Client: The target is a DUF4325 domain-containing protein from Alphaproteobacteria.

Target sequence: MTTSINIARDYTPYPGGRYPEDGKGNGTTFREKFLLPIIREGKTADVVLDGAAGYPSSFLDEAFAGLVRNEGFTPEQVLAAFHFVATQPGFGRFILLVEDFIRKASPEGARTRGH

Starting minibinder: MKDYQKELKKIFIEAYKKGKTKEEKQQLAHKNFFAYAPGFPDELFAAAEKLLEAVLKLIAKPDEKTKEEAIERLSGFPEMLEVLKAVIKFLEEN

Predicted structure:
């Protein structure tokens, strides 16, 4: 039950922003189209980060930590569902960032929209 | 302005000029930022990321509310705020 999601190939090489009003590459749209179908069905996925130009913190936080804040999954559930893969030099920092965002997220700590 | 500030300003202004649509402007800003800024020390890179986010939002919606929110978000980062204000001035003139 493992799917492969390549963000650059399957979504955009230019992920950015939190909400649809920020642009097409936003984290909310990515969460809803690619992440929710996986985690709601109890499946797992490899999330390939290679091929993108880079990952703004707002995108990573909204896409993945938004599963905790907005959808009520636990950090453990999110980390168990999504295995981050990066082979490009320097891309390991994005794995560290997104895992940190997931671990620190709380439904009671949900961010105000637009920040 | 310091050299890195001038380069960030150039990155954003050139992305705006070269892109034909809001999406293309955003993609060029994103691409060229990540080609340059990861060479910064971690603290500077984190501040520069906040600047990128502000610029991407301004390209998407260059209204007064977005400008005010961008300025407020960068108020703790004087050197990045200086770059933001130069980009805003460019957007208002072009």
């Amino acid at each position: 039950m493992t799917t492969s999601i390549n963000i650059a190939r399957d979504y955009t090489p230019y992920p950015g922003g939190r909400y649809p009003e920020d642009g097409k590459g936003n984290g909310t749209t990515f969460r809803e189209k690619f992440l929710l179908p996986i985690i709601r069905e109890g499946k797992t996925a490899d999330v390939v980060l290679d091929g993108a130009a880079g990952y703004p913190s707002s995108f990573l936080d909204e896409a993945f930590a938004g599963l905790v804040r907005n959808e009520g999954f636990t950090p453990e559930q999110v980390l168990a569902a999504f295995h981050f893969v990066a082979t490009q030099p320097g891309f390991g920092r994005f794995i560290l960032l997104v895992e940190d965002f997931i671990r620190k997220a709380s439904p009671e700590g949900a961010r105000t929209r637009g920040h | 302005m310091k050299d890195y500030q001038k380069e960030l300003k150039k990155i954003f202004i050139e992305a705006y000029k070269k892109g034909k649509t809001k999406e293309e402007k955003q993609q060029l800003a994103h691409k060229n930022f990540f080609a340059y800024a990861p060479g910064f020390p971690d603290e500077l890179f984190a501040a520069a990321e906040k600047l990128l986010e502000a610029v991407l939002k301004l390209i998407a919606k260059p209204d007064e509310k977005t400008k005010e929110e961008a300025i407020e978000r960068l108020s703790g980062f004087p050197e990045m705020l200086e770059v933001l204000k130069a980009v805003i001035k460019f957007l208002e003139e072009n």

Consultant: All the structures and binding outcomes discussed here are computed predictions, not measurements.

Client: The first mutant carries K31R in the binder's helix 2 and E53Y in helix 3. How does it compare with the start?

Consultant: It is a far poorer predicted binder. Originally, K31 lies against target Y14 and E53 just grazes target S58. The mutant cannot be placed on the target with confidence, so there are no new contacts to interpret, and neither substitution can be singled out. The start remains the reference, meaning the best design so far.

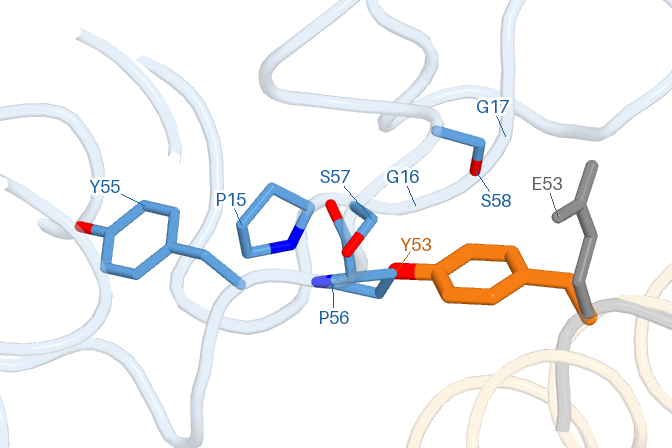
E53Y is overlaid on the starting pose near target Y55, P56, S57 and S58, with the old side chain gray, the new one orange and target residues blue. The close-ups each come from a single predicted structure, whose polar contacts are dashed; only those that persist from model to model count as bonds in the text.

Client: What about E14D, in helix 1?

Consultant: Predicted binding is essentially unchanged. Aspartate keeps the negative charge on a shorter side chain, and neither residue makes lasting contact with the target. The reference stays.

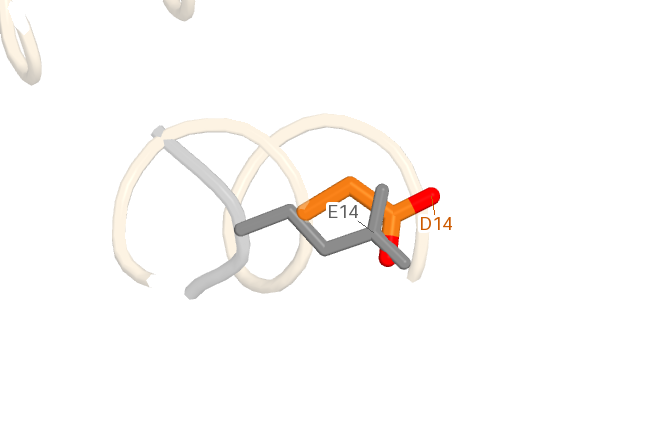
E14D is shown with no target residue near enough to draw.

Client: And E49H in helix 3, together with R73H in helix 4?

Consultant: The pair makes little difference to predicted binding and is not kept. E49 rests on target P56 and hydrogen bonds to the backbone and side chain of target S57. H49 touches both residues and bonds to the backbone of target Y55 and S57, while binder E53 gains bonds to the backbone of target S57 and S58. One polar arrangement seems to stand in for another. R73H removes only a glancing contact with target H115.

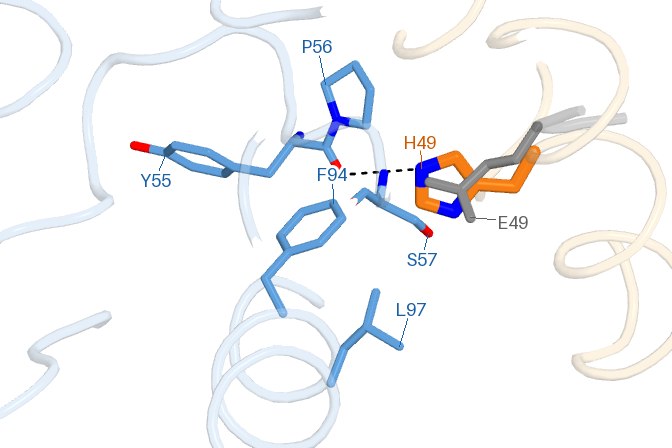
E49H is shown with target Y55, P56, S57 and F94.

Client: What does H30I, in helix 2, do?

Consultant: It is predicted to strengthen binding greatly. H30 touches target Y14, P15, A53, G54 and P56, and hydrogen bonds to the backbone of P15 and G54. Isoleucine keeps only the Y14 contact, but on helix 3, binder L56 now meets target G16 and binder A60 meets target D22.

Burying a polar ring means stripping away its water, a cost that hydrogen bonds do not always repay. A compact hydrophobic side chain may avoid that cost and let the neighboring helix settle against the target. This mutant becomes the reference.

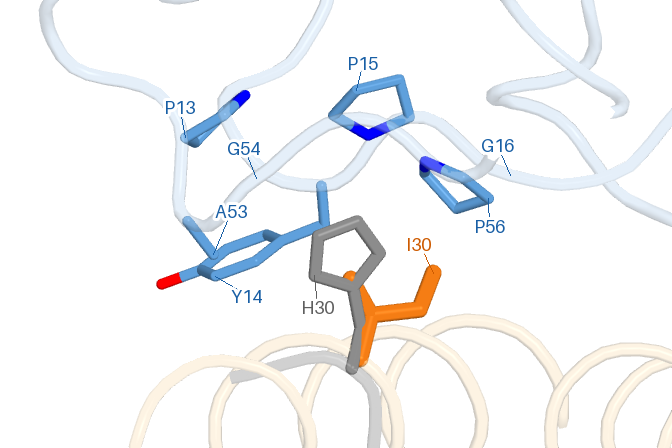
H30I is shown among target Y14, P15, G16, A53, G54 and P56.

Client: How do Q27V and I30M, both in helix 2, fare?

Consultant: Together they are predicted to weaken binding sharply. Both positions still touch target Y14, and methionine also reaches target P56. However, binder Q26 loses its hydrogen bond to the backbone of target D22, binder K57 loses its salt bridge to that residue, and binder L56 leaves target G16. The longer methionine might shift the binder away from those partners, though valine could also be responsible. The reference keeps Q27 and I30.

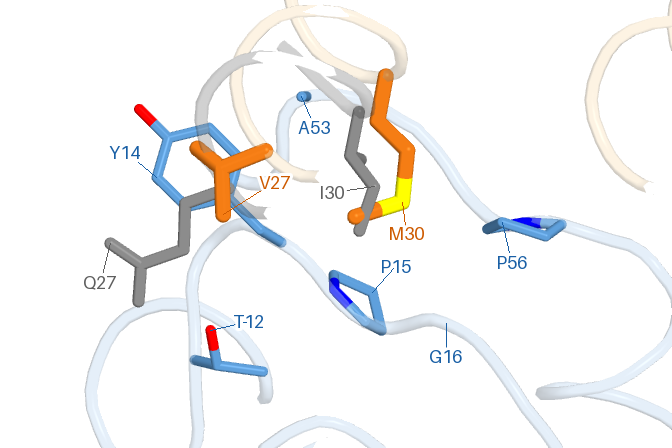
I30M and Q27V are shown with target T12, Y14, P15 and P56.

Client: What happens with P38E in helix 2 and M80L in helix 5?

Consultant: Predicted binding stays about level, so neither is adopted. P38 only brushes target R93, and glutamate likewise skims target P89 and R93, forming no salt bridge despite its charge. Position 80 has no stable target contact either way. Elsewhere, binder F40, F45 and E49 gain contacts with target R93, F94 and P56 respectively, while binder L56 loses target G16, with no evident net benefit.

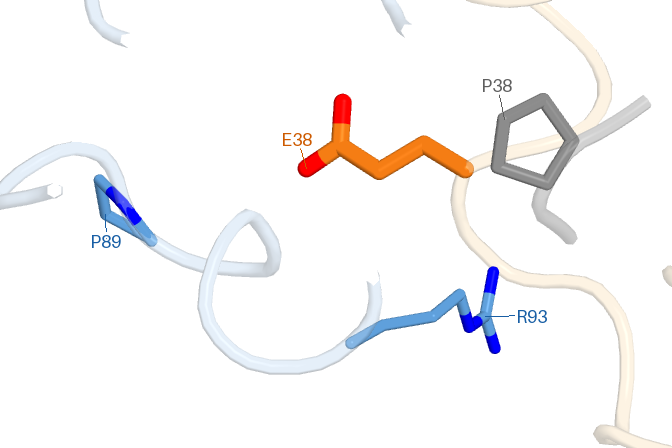
P38E is shown beside target P89 and R93.

Client: And Q27E alone, in helix 2?

Consultant: It is a comparable predicted binder, and the reference stands. Glutamate has nearly the shape of glutamine and leans on target Y14 as glutamine does, which suggests that this contact tolerates a negative charge.

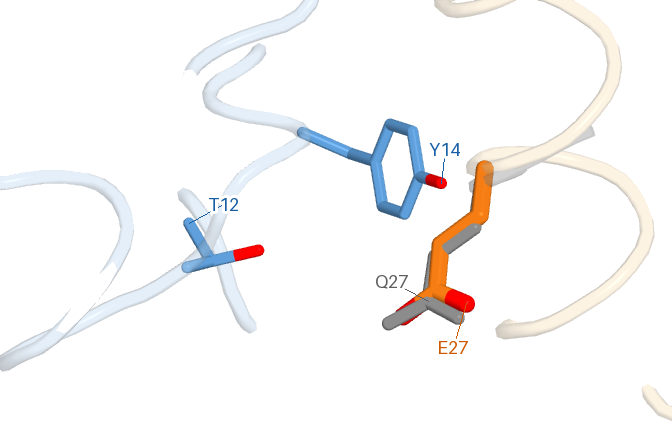
Q27E is shown beside target T12 and Y14.

Client: What about its neighbor, with Q26V?

Consultant: There is no appreciable change in predicted binding. Valine's side chain cannot make glutamine's hydrogen bond to the backbone of target D22 and hardly reaches that residue. Binder L56 and A60 lose their contacts too, and binder E23 trades its salt bridge with target K24 for a bond to the K24 backbone. New bonds from binder E53 to the backbone of target S57 and S58 may compensate. Q26 stays, although its bond appears dispensable.

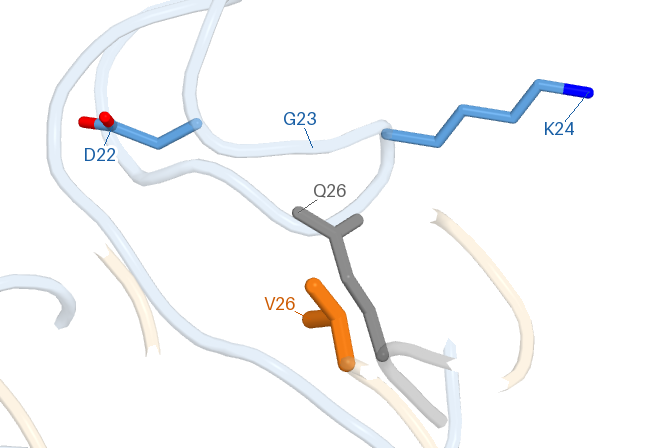
Q26V is shown with target D22, G23 and K24.

Client: How does the mutant with E23D and P38L, both in helix 2, compare?

Consultant: It is a better predicted binder. D23 preserves the packing and salt bridge that E23 makes with target K24. The change at 38 is larger: where proline only grazes target R93, leucine nestles against target F91 and F94. The backbone of binder F40 also bonds to target R93, binder F45 reaches target F94 and binder E49 meets target P56, although binder L56 loses target G16.

Covering aromatic rings with leucine is a plausible explanation, especially as the P38E mutant makes the same surrounding changes without that packing and without a gain. Still, neither substitution is tested alone. Both join H30I in the new reference.

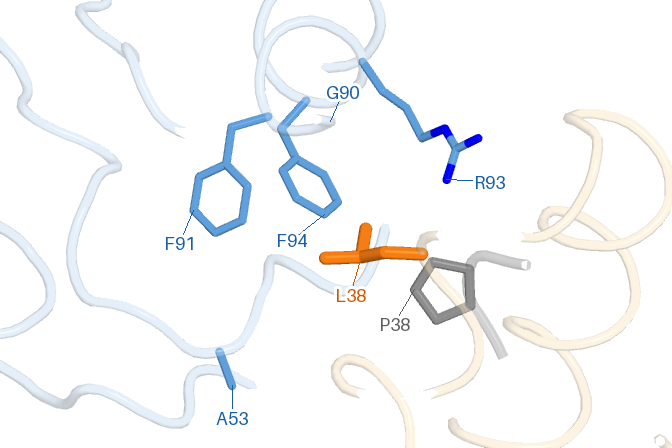
P38L is shown with target G90, F91, R93 and F94.

Client: What is the effect of K17L, in helix 1?

Consultant: It is predicted to weaken binding severely. K17 has no persistent contact with the target, and the mutant has no reliable bound arrangement, so the contacts do not explain this result. The reference keeps lysine.

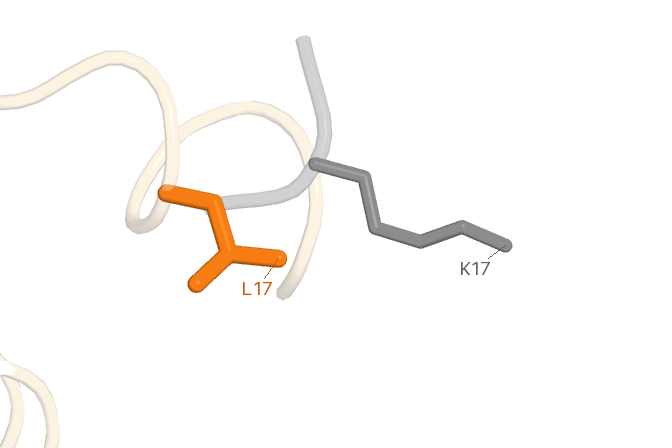
K17L is overlaid on the reference pose, with no target residue near enough to draw.

Client: And I30Q with K31Y, in helix 2?

Consultant: That mutant is a poorer predicted binder and is set aside. Q30 keeps the contact with target Y14 and bonds to the backbone of target P15 and G54, as histidine does. Position 31 moves from target Y14 to target A53. Meanwhile, binder D23 stops packing against target K24, binder Q26 loses its bond to target D22, and binder F45 leaves target F94. Either substitution could be at fault, but hydrogen bonds from position 30 again accompany a poorer prediction.

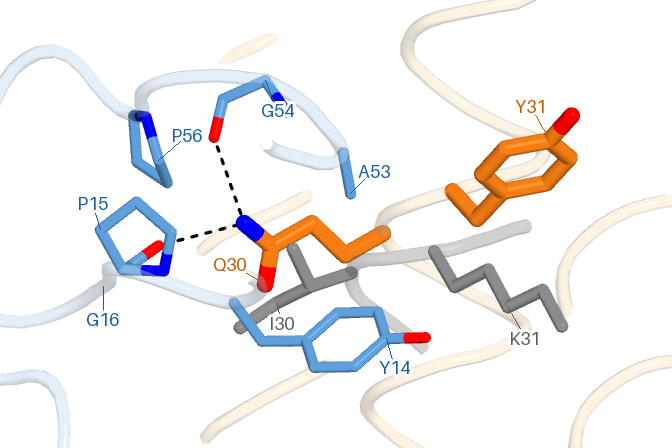
I30Q and K31Y are shown with target Y14, P15, A53 and G54.

Client: What does F34N do, further along helix 2?

Consultant: Predicted binding is much weaker. F34 spreads across target A53, G54, Y55, P56 and F94, linking a loop to a helix. The small, polar asparagine retains only A53 and G54, and binder E49 no longer packs against target S57. Since this is a single substitution, it is good evidence that the patch favors a broad hydrophobic side chain. F34 stays.

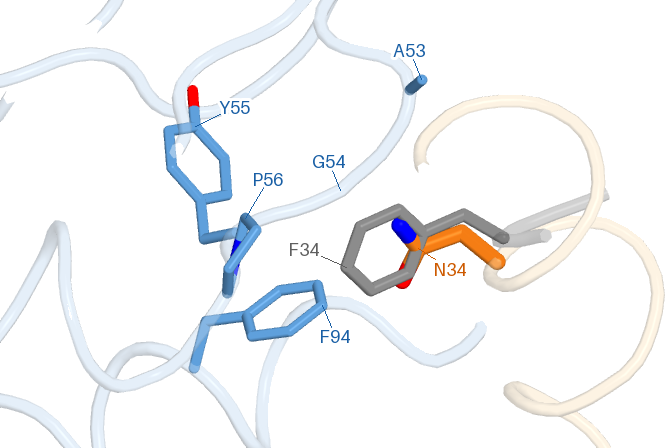
F34N is shown with target A53, G54, Y55, P56 and F94.

Client: What if I30H and L38P restore those starting residues in helix 2?

Consultant: The result is a far poorer predicted binder. H30 recovers its wide footprint, including the bonds to the backbone of target P15 and G54, while P38 gives up target F91 and F94. Binder F40 loses its bond to target R93 and binder F45 loses target F94, though binder K57 gains packing against target D22. This agrees with the earlier results for I30 and L38 without separating their contributions, and the reference retains both.

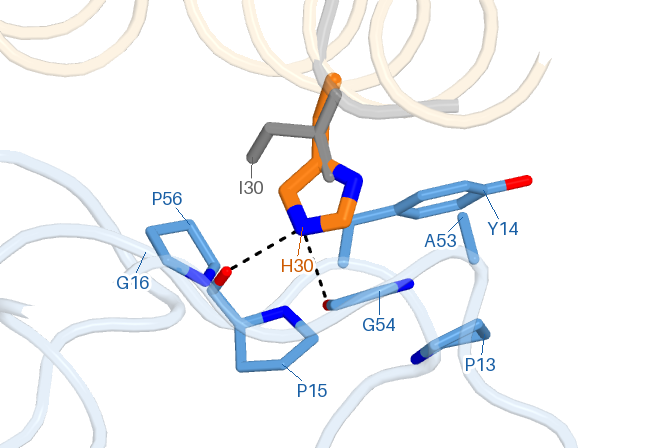
I30H is shown among target Y14, P15, A53, G54 and P56.

Client: How about F34N combined with F45R, in helix 3?

Consultant: This pair is predicted to weaken binding greatly. N34 touches target A53 and P56 and bonds to the backbone of target G54, but lacks phenylalanine's contacts with Y55 and F94. F45 lies against target R93 and F94, whereas arginine bonds to the backbone of target Y55 and brings its positive charge close to R93. Binder F40 also loses its bond to R93.

Repulsion may add to the lost packing, but F34N is already very damaging alone, so the cost of F45R is uncertain. Neither is kept.

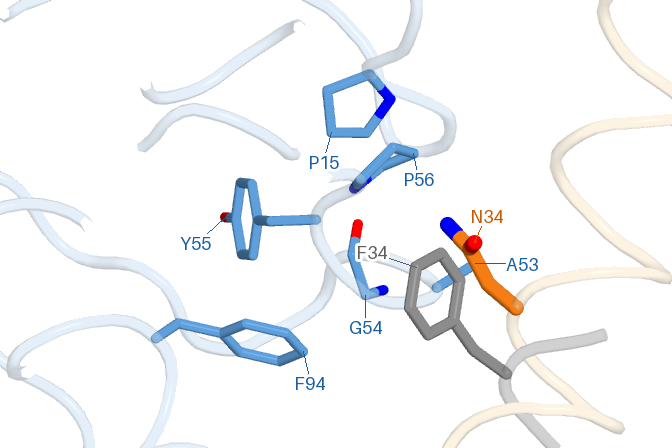
F34N is shown with target P15, A53, G54, Y55, P56 and F94.

Client: What does E14D in helix 1 do on the current reference?

Consultant: Once again, predicted binding hardly moves. Neither acid engages the target consistently, and E14 is retained.

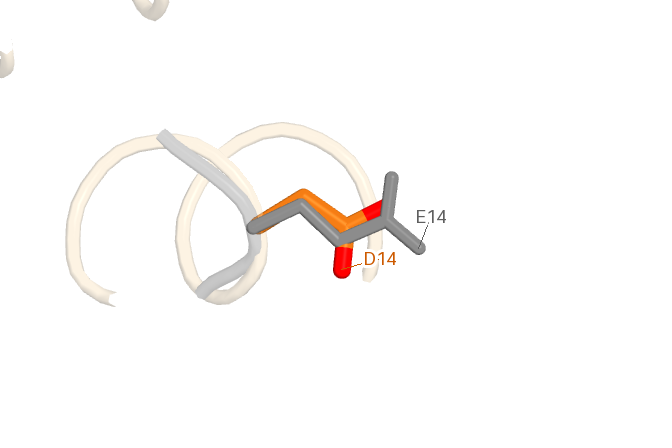
E14D is shown, with the target too distant to draw.

Client: And E49D with E53D, both in helix 3?

Consultant: They are predicted to strengthen binding. D49 gives up glutamate's contact with target P56 but still sits against target S57, bonding to its backbone and side chain. D53 hydrogen bonds to target S58, which E53 only brushes, and binder K57 gains packing against target D22. Aspartate is shorter and less flexible than glutamate, so it may sacrifice less freedom in bonding to these serines. The gain belongs to the pair, and both are carried forward.

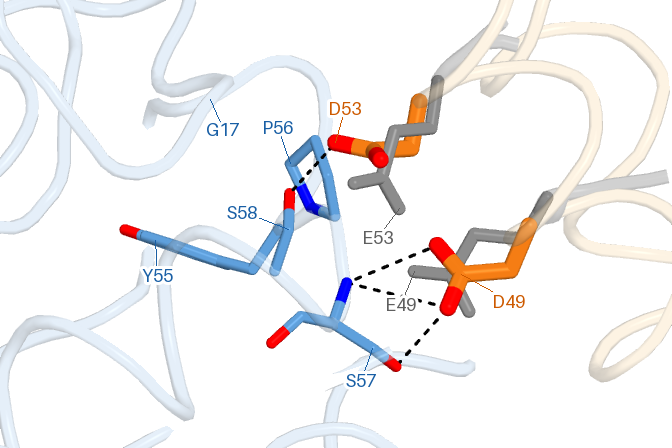
E49D and E53D are shown with target P56, S57 and S58.

Client: Which design is best overall?

Consultant: That mutant, which carries E23D, H30I, P38L, E49D and E53D. It is a far better predicted binder than the start, and its interface is modelled with confidence.

Final sequence: MKDYQKELKKIFIEAYKKGKTKDEKQQLAIKNFFAYALGFPDELFAAADKLLDAVLKLIAKPDEKTKEEAIERLSGFPEMLEVLKAVIKFLEEN

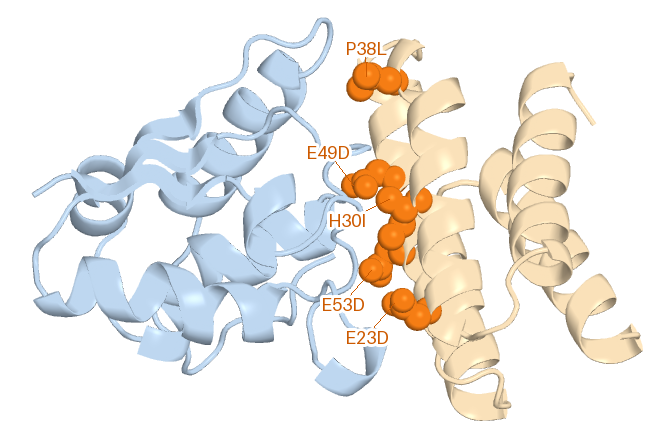
The whole final complex is shown with the target pale blue, the binder pale orange and the side chains that differ from the start as orange spheres.

Client: So what does this target want from a binder?

Consultant: The predictions favor a hydrophobic center. The clearest evidence is for a compact isoleucine at binder position 30, against target Y14, and a phenylalanine at 34, spanning target A53 to P56 and F94. Paired substitutions also support leucine at 38, against target F91 and F94, with binder F45 alongside on target R93 and F94.

Around that center, they favor short acids at binder 49 and 53, bonding to target S57 and S58. Either acid at binder 23 can pair with target K24, and binder 14, 26 and 27 tolerate the single substitutions tried.

They argue against histidine at 30 or asparagine at 34, even where these offer hydrogen bonds, and against leucine at 17, for reasons the contacts leave open. Methionine or glutamine at 30, larger residues at 31, arginine at 45 and tyrosine at 53 also call for caution, although each is seen only alongside another substitution.